Interviewer: How does a nanobody grip a largely helical patch whose polar and charged groups are already well served by water? The target is a tRNA nuclease CdiA C-terminal domain-containing protein from Paenibacillaceae. Both chains are numbered sequentially, without an antibody numbering scheme.

The target sequence is: MKEREIGLDLEQQGKLGKIVRDPQGDGGAEFIDTTSGVKWDVKSFVSYPNGHTSPKKGAFTVENGMRAINKELDKNYNVIVDKRDMIPEHVEQLKEAIEKAGISSRVIWYP

The starting nanobody is: EVQLVESGGGLVQAGGSLRLSCAASGFTFSFWKMGWYRQAPGKQRVVVASITDAGSTKYPDSVKGRFTISRDNAKNTVYLQMNSLKPEDTAVYYCAKISYSEDGPDHWGQGTQVTVSS

Computed backbone of the complex, before any changes:
């Protein structure tokens, strides 16, 4: 539901071409950009789920964010990172990690 | 179906140069980090160069300044230019497709022998 809105918004912004849902179903990507043929998946990270600040209780870490992104890249999917529920510090840390890993061409941010 | 085919190895005198090529097929080459590894007799296979899909490169100190990795996405080919070769560079050199989640090779080529004589 929210992932569909993200994809359509990015299409309207011109950051993606015309998108359709991936017909593969389970184990597939969220979208196919029909202009490029590239498959995209959405990762919506939450800095402090339920207010918890401890990683043991699910708080965001850069290591876990990168692990989630890398898993999708291995499926040949590019990644949309939804930062709406991330604090600015976590966004900047994850952006720096993405740049250092050299994968920024396979990641776009939303919004 | 991933195929990586190395070429360009051979015998060279110390101080000389070689250029290795790796022809890739069976995957979307431009999406993937690629690397060159080497294995000397009796030693573990170790990385000597890597290049991201965006073109960023990394080298260990032992080869930095002497080796250059590059890629040509239009030809699905990765290269290793090796200059100022030393006898210590003698090894089988392998091209690798690198998994993002494990940050290590998930496919290898057959390897090409490089021998540096003193």
């Amino acid at each position: 539901m929210k992932e569909r809105e993200i994809g359509l918004d990015l299409e309207q912004q011109g950051k993606l071409g015309k998108i359709v849902r991936d017909p593969q179903g389970d184990g597939g990507a969220e979208f196919i950009d029909t202009t490029s043929g590239v498959k995209w998946d959405v990762k919506s990270f939450v800095s402090y789920p339920n207010g918890h600040t401890s990683p043991k209780k699910g708080a965001f870490t850069v290591e876990n964010g990168m692990r989630a992104i890398n898993k999708e890249l291995d499926k040949n999917y590019n990644v949309i990172v939804d930062k709406r529920d991330m604090i600015p510090e976590h966004v900047e840390q994850l952006k720096e990690a993405i740049e250092k890993a050299g994968i920024s061409s396979r990641v776009i941010w939303y919004p | 179906e991933v195929q990586l085919v190395e070429s360009g190895g051979g015998l060279v005198q110390a101080g000389g140069s070689l250029r290795l090529s790796c022809a890739a097929s069976g995957f979307t080459f431009s999406f993937w980090k690629m690397g060159w590894y080497r294995q000397a007799p009796g030693k573990q296979r170790v990385v000597v160069a890597s290049i991201t899909d965006a073109g960023s490169t990394k080298y260990p100190d032992s080869v930095k300044g002497r080796f250059t990795i590059s890629r040509d996405n239009a030809k699905n080919t990765v290269y290793l230019q090796m200059n100022s070769l030393k006898p210590e560079d003698t090894a089988v050199y392998y091209c690798a497709k690198i998994s993002y989640s494990e940050d290590g090779p998930d496919h290898w080529g057959q390897g090409t022998q490089v021998t540096v004589s003193s």

Designer: Every structure and effect here comes from prediction, and none is confirmed by experiment. Each design is compared with the template, meaning the best design so far. Initially that is the starting nanobody, which cannot be placed reliably on the target.

Interviewer: What does T52Y do in the binder's CDR2?

Designer: Predicted binding is reduced. A small hydroxyl-bearing side chain becomes a large aromatic one, but neither version docks convincingly, so contacts cannot explain the loss.

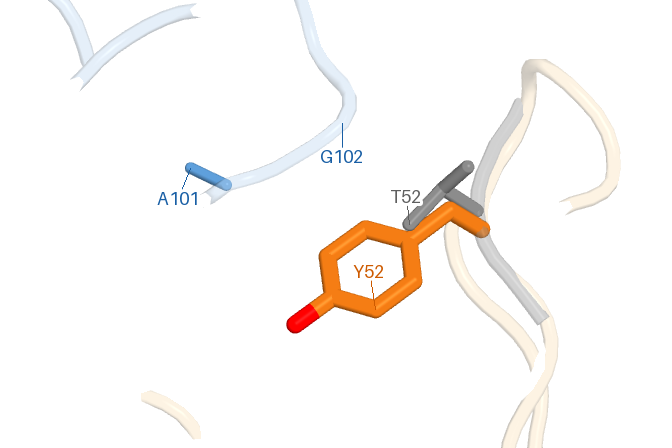
T52Y is shown with the old side chain in gray, the new one in orange, and target Ala101 and Gly102 in blue. Throughout, dashed lines are the polar contacts of just the one model drawn; only those that persist from model to model count as bonds in the text.

Interviewer: And T52V/Y100S, spanning CDR2 and CDR3?

Designer: That design underperforms in silico. It removes a hydroxyl at binder position 52 and an aromatic ring at 100. The placement stays uncertain, and the two effects cannot be separated.

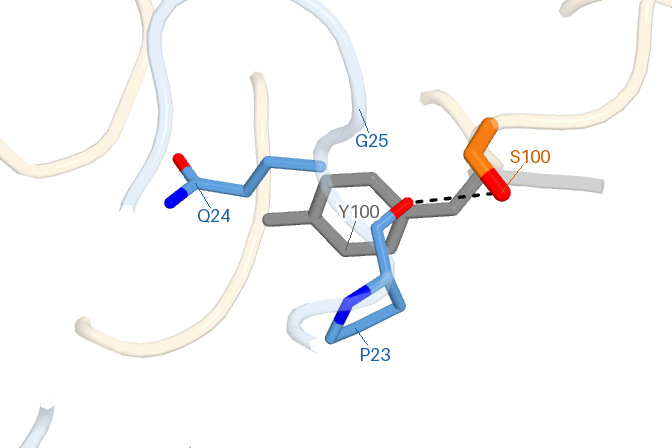
Y100S appears near target Pro23, Gln24 and Gly25, with the old binder laid onto the new pose.

Interviewer: What about F31Y in CDR1?

Designer: The predicted effect is negative. The swap only adds a hydroxyl to the ring, and without a dependable pose I cannot say what that group meets.

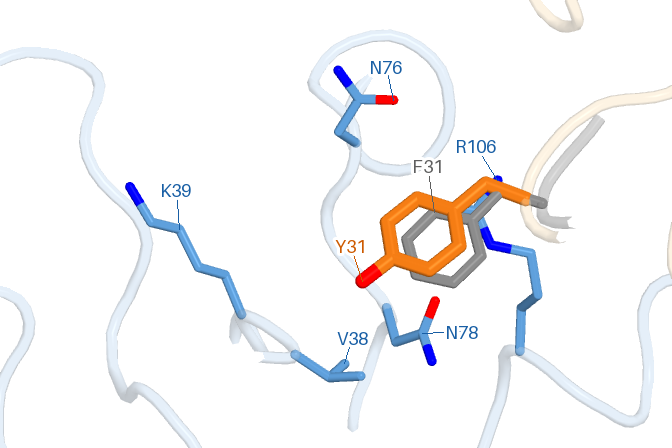
F31Y is drawn with target Val38, Lys39, Asn76, Asn78 and Arg106.

Interviewer: How does S101T in CDR3 fare?

Designer: Predicted binding is essentially unchanged. Threonine keeps the hydroxyl and adds a methyl group, and the docking remains unresolved. The starting nanobody is still the template.

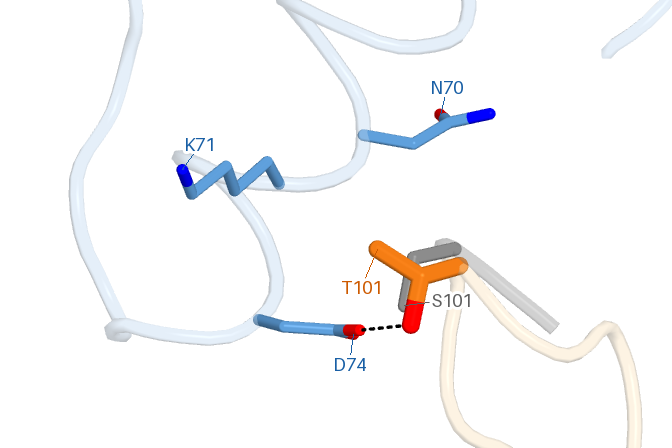
S101T is shown beside target Asn70, Lys71 and Asp74.

Interviewer: What happens with F31L/S99T, in CDR1 and CDR3?

Designer: The modelled interface improves greatly, and this becomes the template. A credible pose emerges, in which binder Leu31 rests against target Asn76 and Arg106, with a backbone hydrogen bond to that arginine. Binder Thr99 only grazes target Asp74. Leucine may fit where a rigid ring does not, but the swaps arrive together, so neither can claim the gain alone.

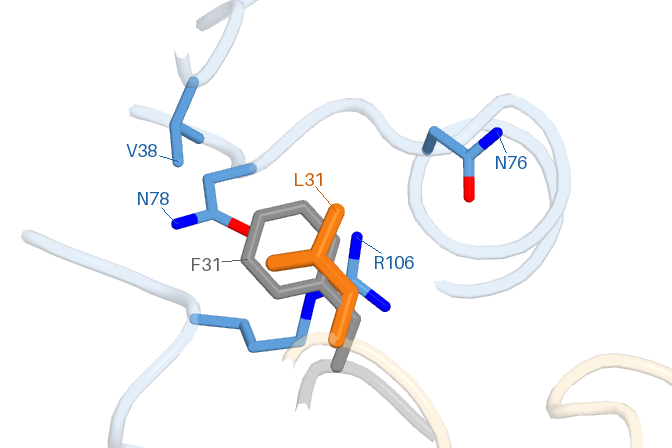
F31L appears with target Val38, Asn76, Asn78 and Arg106.

Interviewer: What comes of T99Y/Y100W in CDR3?

Designer: Predicted affinity is much lower. In the template, binder Tyr100 lies against target Asn70, Leu73, Ile103 and Arg106, and its backbone hydrogen-bonds to Asp74. With both residues enlarged, the nanobody no longer has a reliable placement. Crowding is plausible, though either swap could be responsible.

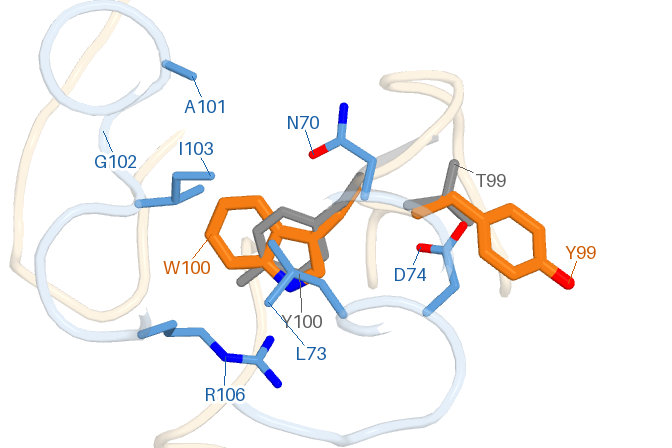
T99Y/Y100W is shown with target residues including Asn70, Leu73, Asp74, Ile103 and Arg106.

Interviewer: And S101E, in the same loop?

Designer: The modelled interface deteriorates sharply. Binder Ser101 hydrogen-bonds to target Asp74 through both backbone and side chain, whereas the glutamate version has no trustworthy pose. Replacing a hydroxyl donor with a negative charge beside an aspartate probably turns attraction into repulsion.

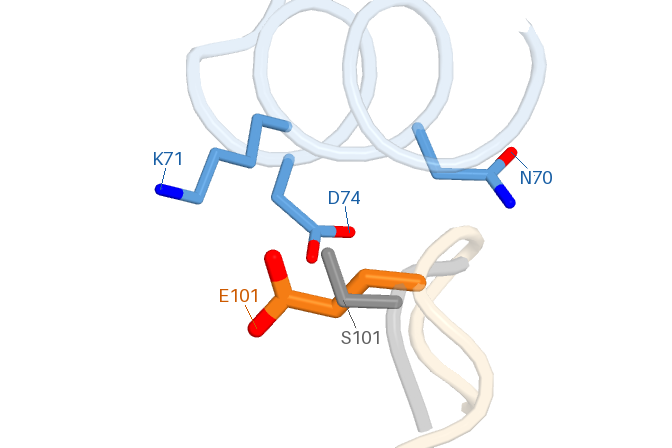
S101E is laid onto the earlier design's pose, beside target Asn70, Lys71 and Asp74.

Interviewer: What does W32A do in CDR1?

Designer: Predicted binding is greatly reduced. Binder Trp32 presses against target Asp74 and Asn76 and hydrogen-bonds to the latter, while alanine makes no lasting contact. Binder Tyr100 also loses its packing against target Arg106, and binder Asp53 exchanges a hydrogen bond to target Ser105 for a salt bridge with Arg106. That new bridge apparently cannot offset the losses.

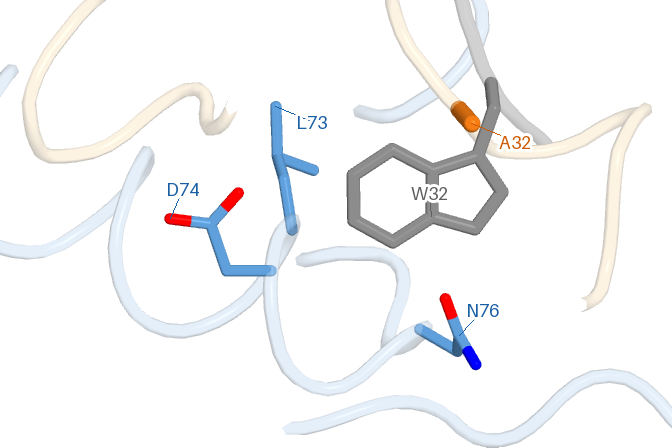
W32A is drawn with target Leu73, Asp74 and Asn76.

Interviewer: How about A54G in CDR2?

Designer: It outperforms the template in silico and is carried forward. Binder Ala54 brushes target Ser105, and glycine brushes both Gly102 and Ser105. Such light contacts explain little, although glycine's backbone freedom may let the loop settle more comfortably.

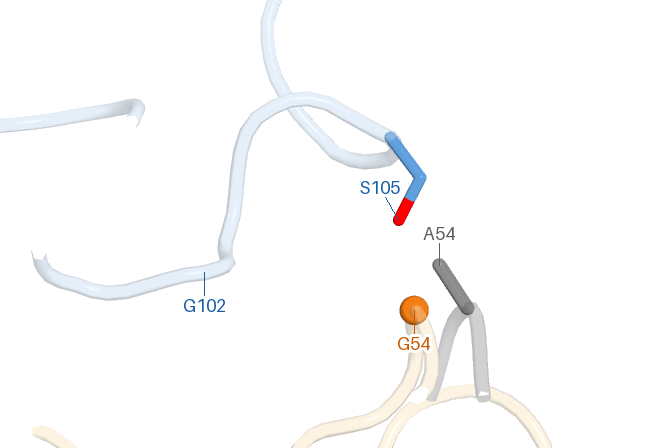
A54G appears beside target Gly102 and Ser105.

Interviewer: What follows from Y100E in CDR3?

Designer: The predicted effect is strongly negative. Binder Tyr100 covers target Asn70, Leu73 and Ile103, with its backbone bonded to Asp74, but with glutamate no clear docking survives. A carboxylate is probably a poor cover for leucine and isoleucine, especially near an aspartate.

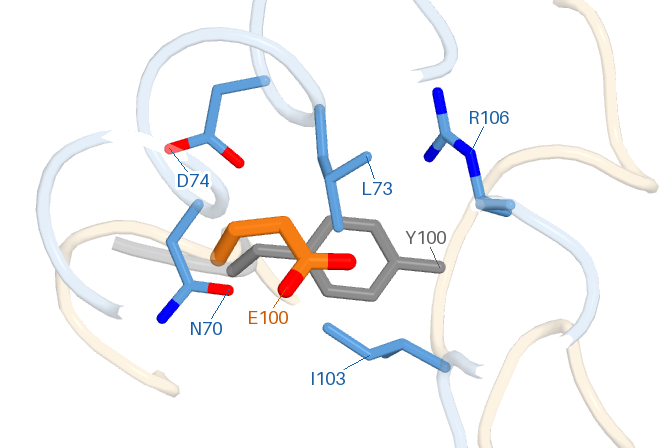
Y100E is laid onto the earlier design's pose, with target Asn70, Leu73, Asp74, Ile103 and Arg106.

Interviewer: And D53E/T99R, across CDR2 and CDR3?

Designer: Predicted affinity is lower. Binder Glu53 keeps the aspartate's hydrogen bond to target Ser105 and its packing against Arg106. Binder Arg99, like threonine, merely skims target Asp74, forming no salt bridge despite the opposite charges. These similar contacts do not account for the decline.

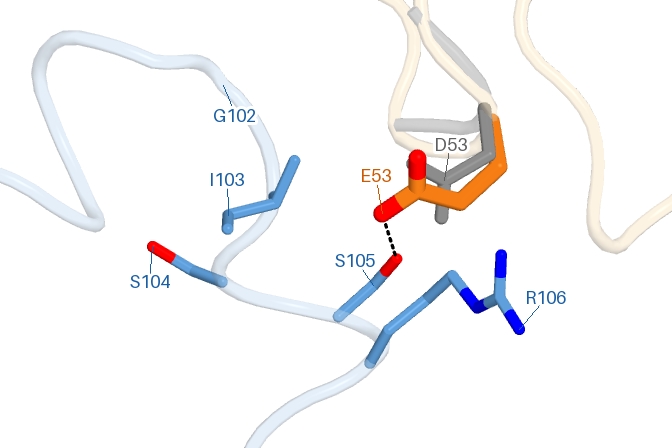
D53E is shown with the target stretch from Gly102 to Arg106.

Interviewer: Where does W32N in CDR1 lead?

Designer: Predicted binding is improved, making this the template. Binder Asn32 gives up tryptophan's packing but retains the hydrogen bond to target Asn76. Binder Ser56 now meets target Gly102, and binder Asp53 trades its bond to target Ser105 for a salt bridge with Arg106. W32A gains that bridge too, so I infer that the bond to Asn76 matters more here than bulk.

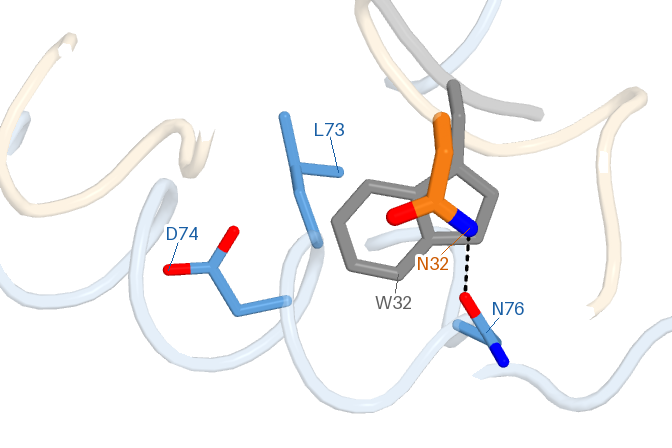
W32N appears with target Leu73, Asp74 and Asn76.

Interviewer: What does the charge reversal K58D do in CDR2?

Designer: Predicted affinity stays about level, and the template keeps lysine. Binder Lys58 has only a glancing contact with target Lys100, and aspartate has no consistent one. The position seems too peripheral for its charge to matter much.

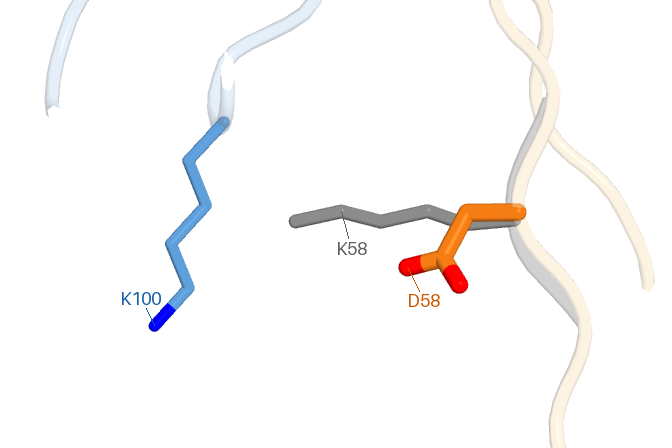
K58D is drawn with target Lys100.

Interviewer: And T52I, in that same loop?

Designer: The modelled interface deteriorates severely. Binder Thr52 sits against target Gly102 and hydrogen-bonds to its backbone. Isoleucine preserves the packing but has no hydroxyl for the bond. Binder Leu31 and Ser56 also lose their packing against target Arg106 and Gly102, respectively, though binder Ser101 gains some against Asn70. The threonine's bond may help hold the wider interface in register.

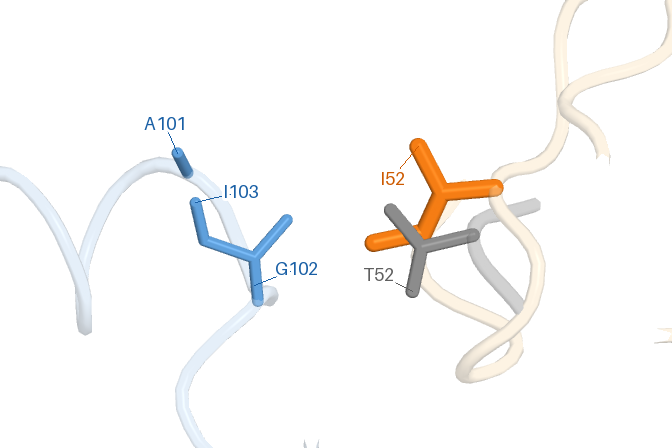
T52I is shown beside target Ala101, Gly102 and Ile103.

Interviewer: How does N32G/Y100F, in CDR1 and CDR3, compare?

Designer: This design underperforms in silico. Binder Gly32 loses the hydrogen bond to target Asn76, while binder Phe100 reproduces tyrosine's packing and its backbone bond to target Asp74. That points toward position 32, but a cost from removing the tyrosine hydroxyl cannot be excluded.

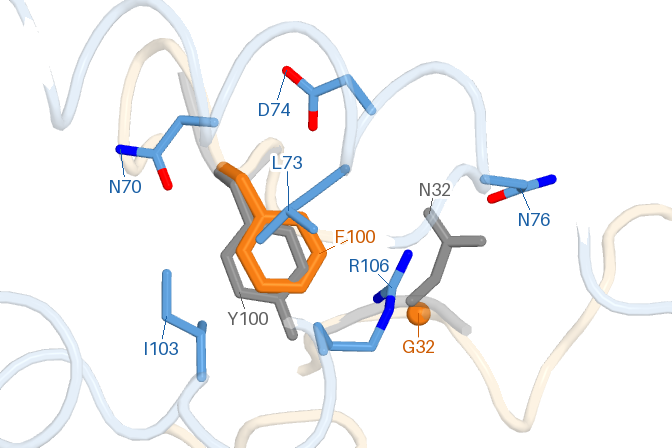
N32G/Y100F appears with target Asn70, Leu73, Asp74, Asn76, Ile103 and Arg106.

Interviewer: What about L31Y in CDR1?

Designer: Predicted binding is sharply reduced. Binder Tyr31 still touches target Asn76 and keeps the backbone bond to Arg106, but loses leucine's packing against that arginine. Neighbouring Asn32 also loses its bond to target Asn76. The ring may be too bulky here, which would fit the earlier F31Y result.

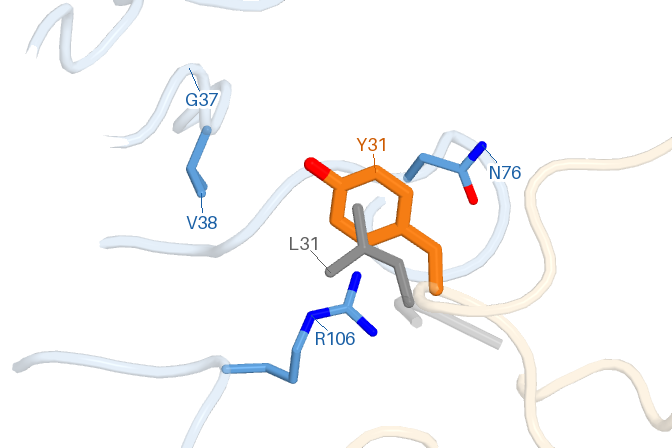
L31Y is drawn with target Gly37, Val38, Asn76 and Arg106.

Interviewer: Which design is best overall?

Designer: The one carrying F31L/W32N/A54G/S99T. It far outperforms the starting nanobody in silico, although confidence in its modelled interface is only moderate.

Its sequence is: EVQLVESGGGLVQAGGSLRLSCAASGFTFSLNKMGWYRQAPGKQRVVVASITDGGSTKYPDSVKGRFTISRDNAKNTVYLQMNSLKPEDTAVYYCAKITYSEDGPDHWGQGTQVTVSS

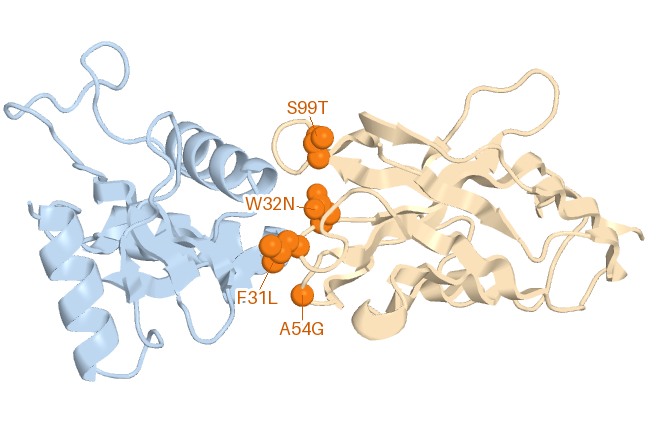
The whole final complex shows the target in pale blue and the binder in pale orange, with the side chains changed by F31L/W32N/A54G/S99T as orange spheres.

Interviewer: So what does this target want from a binder?

Designer: The predictions favor an aromatic anchor supported by compact polar contacts. In CDR3, that means Tyr100 over target Asn70, Leu73 and Ile103, and a small hydroxyl donor at 101 for target Asp74. In CDR1, they favor leucine at 31 against target Asn76 and Arg106, and a hydrogen-bonding side chain at 32, preferably asparagine. In CDR2, they favor Thr52 and Ser56 against target Gly102, Asp53 paired with target Arg106, and glycine at 54.

They argue against glutamate at binder positions 100 and 101, tyrosine at 31, bulky or purely hydrophobic replacements at 52, enlarging 99 and 100 together, and trimming 32 until it cannot reach target Asn76.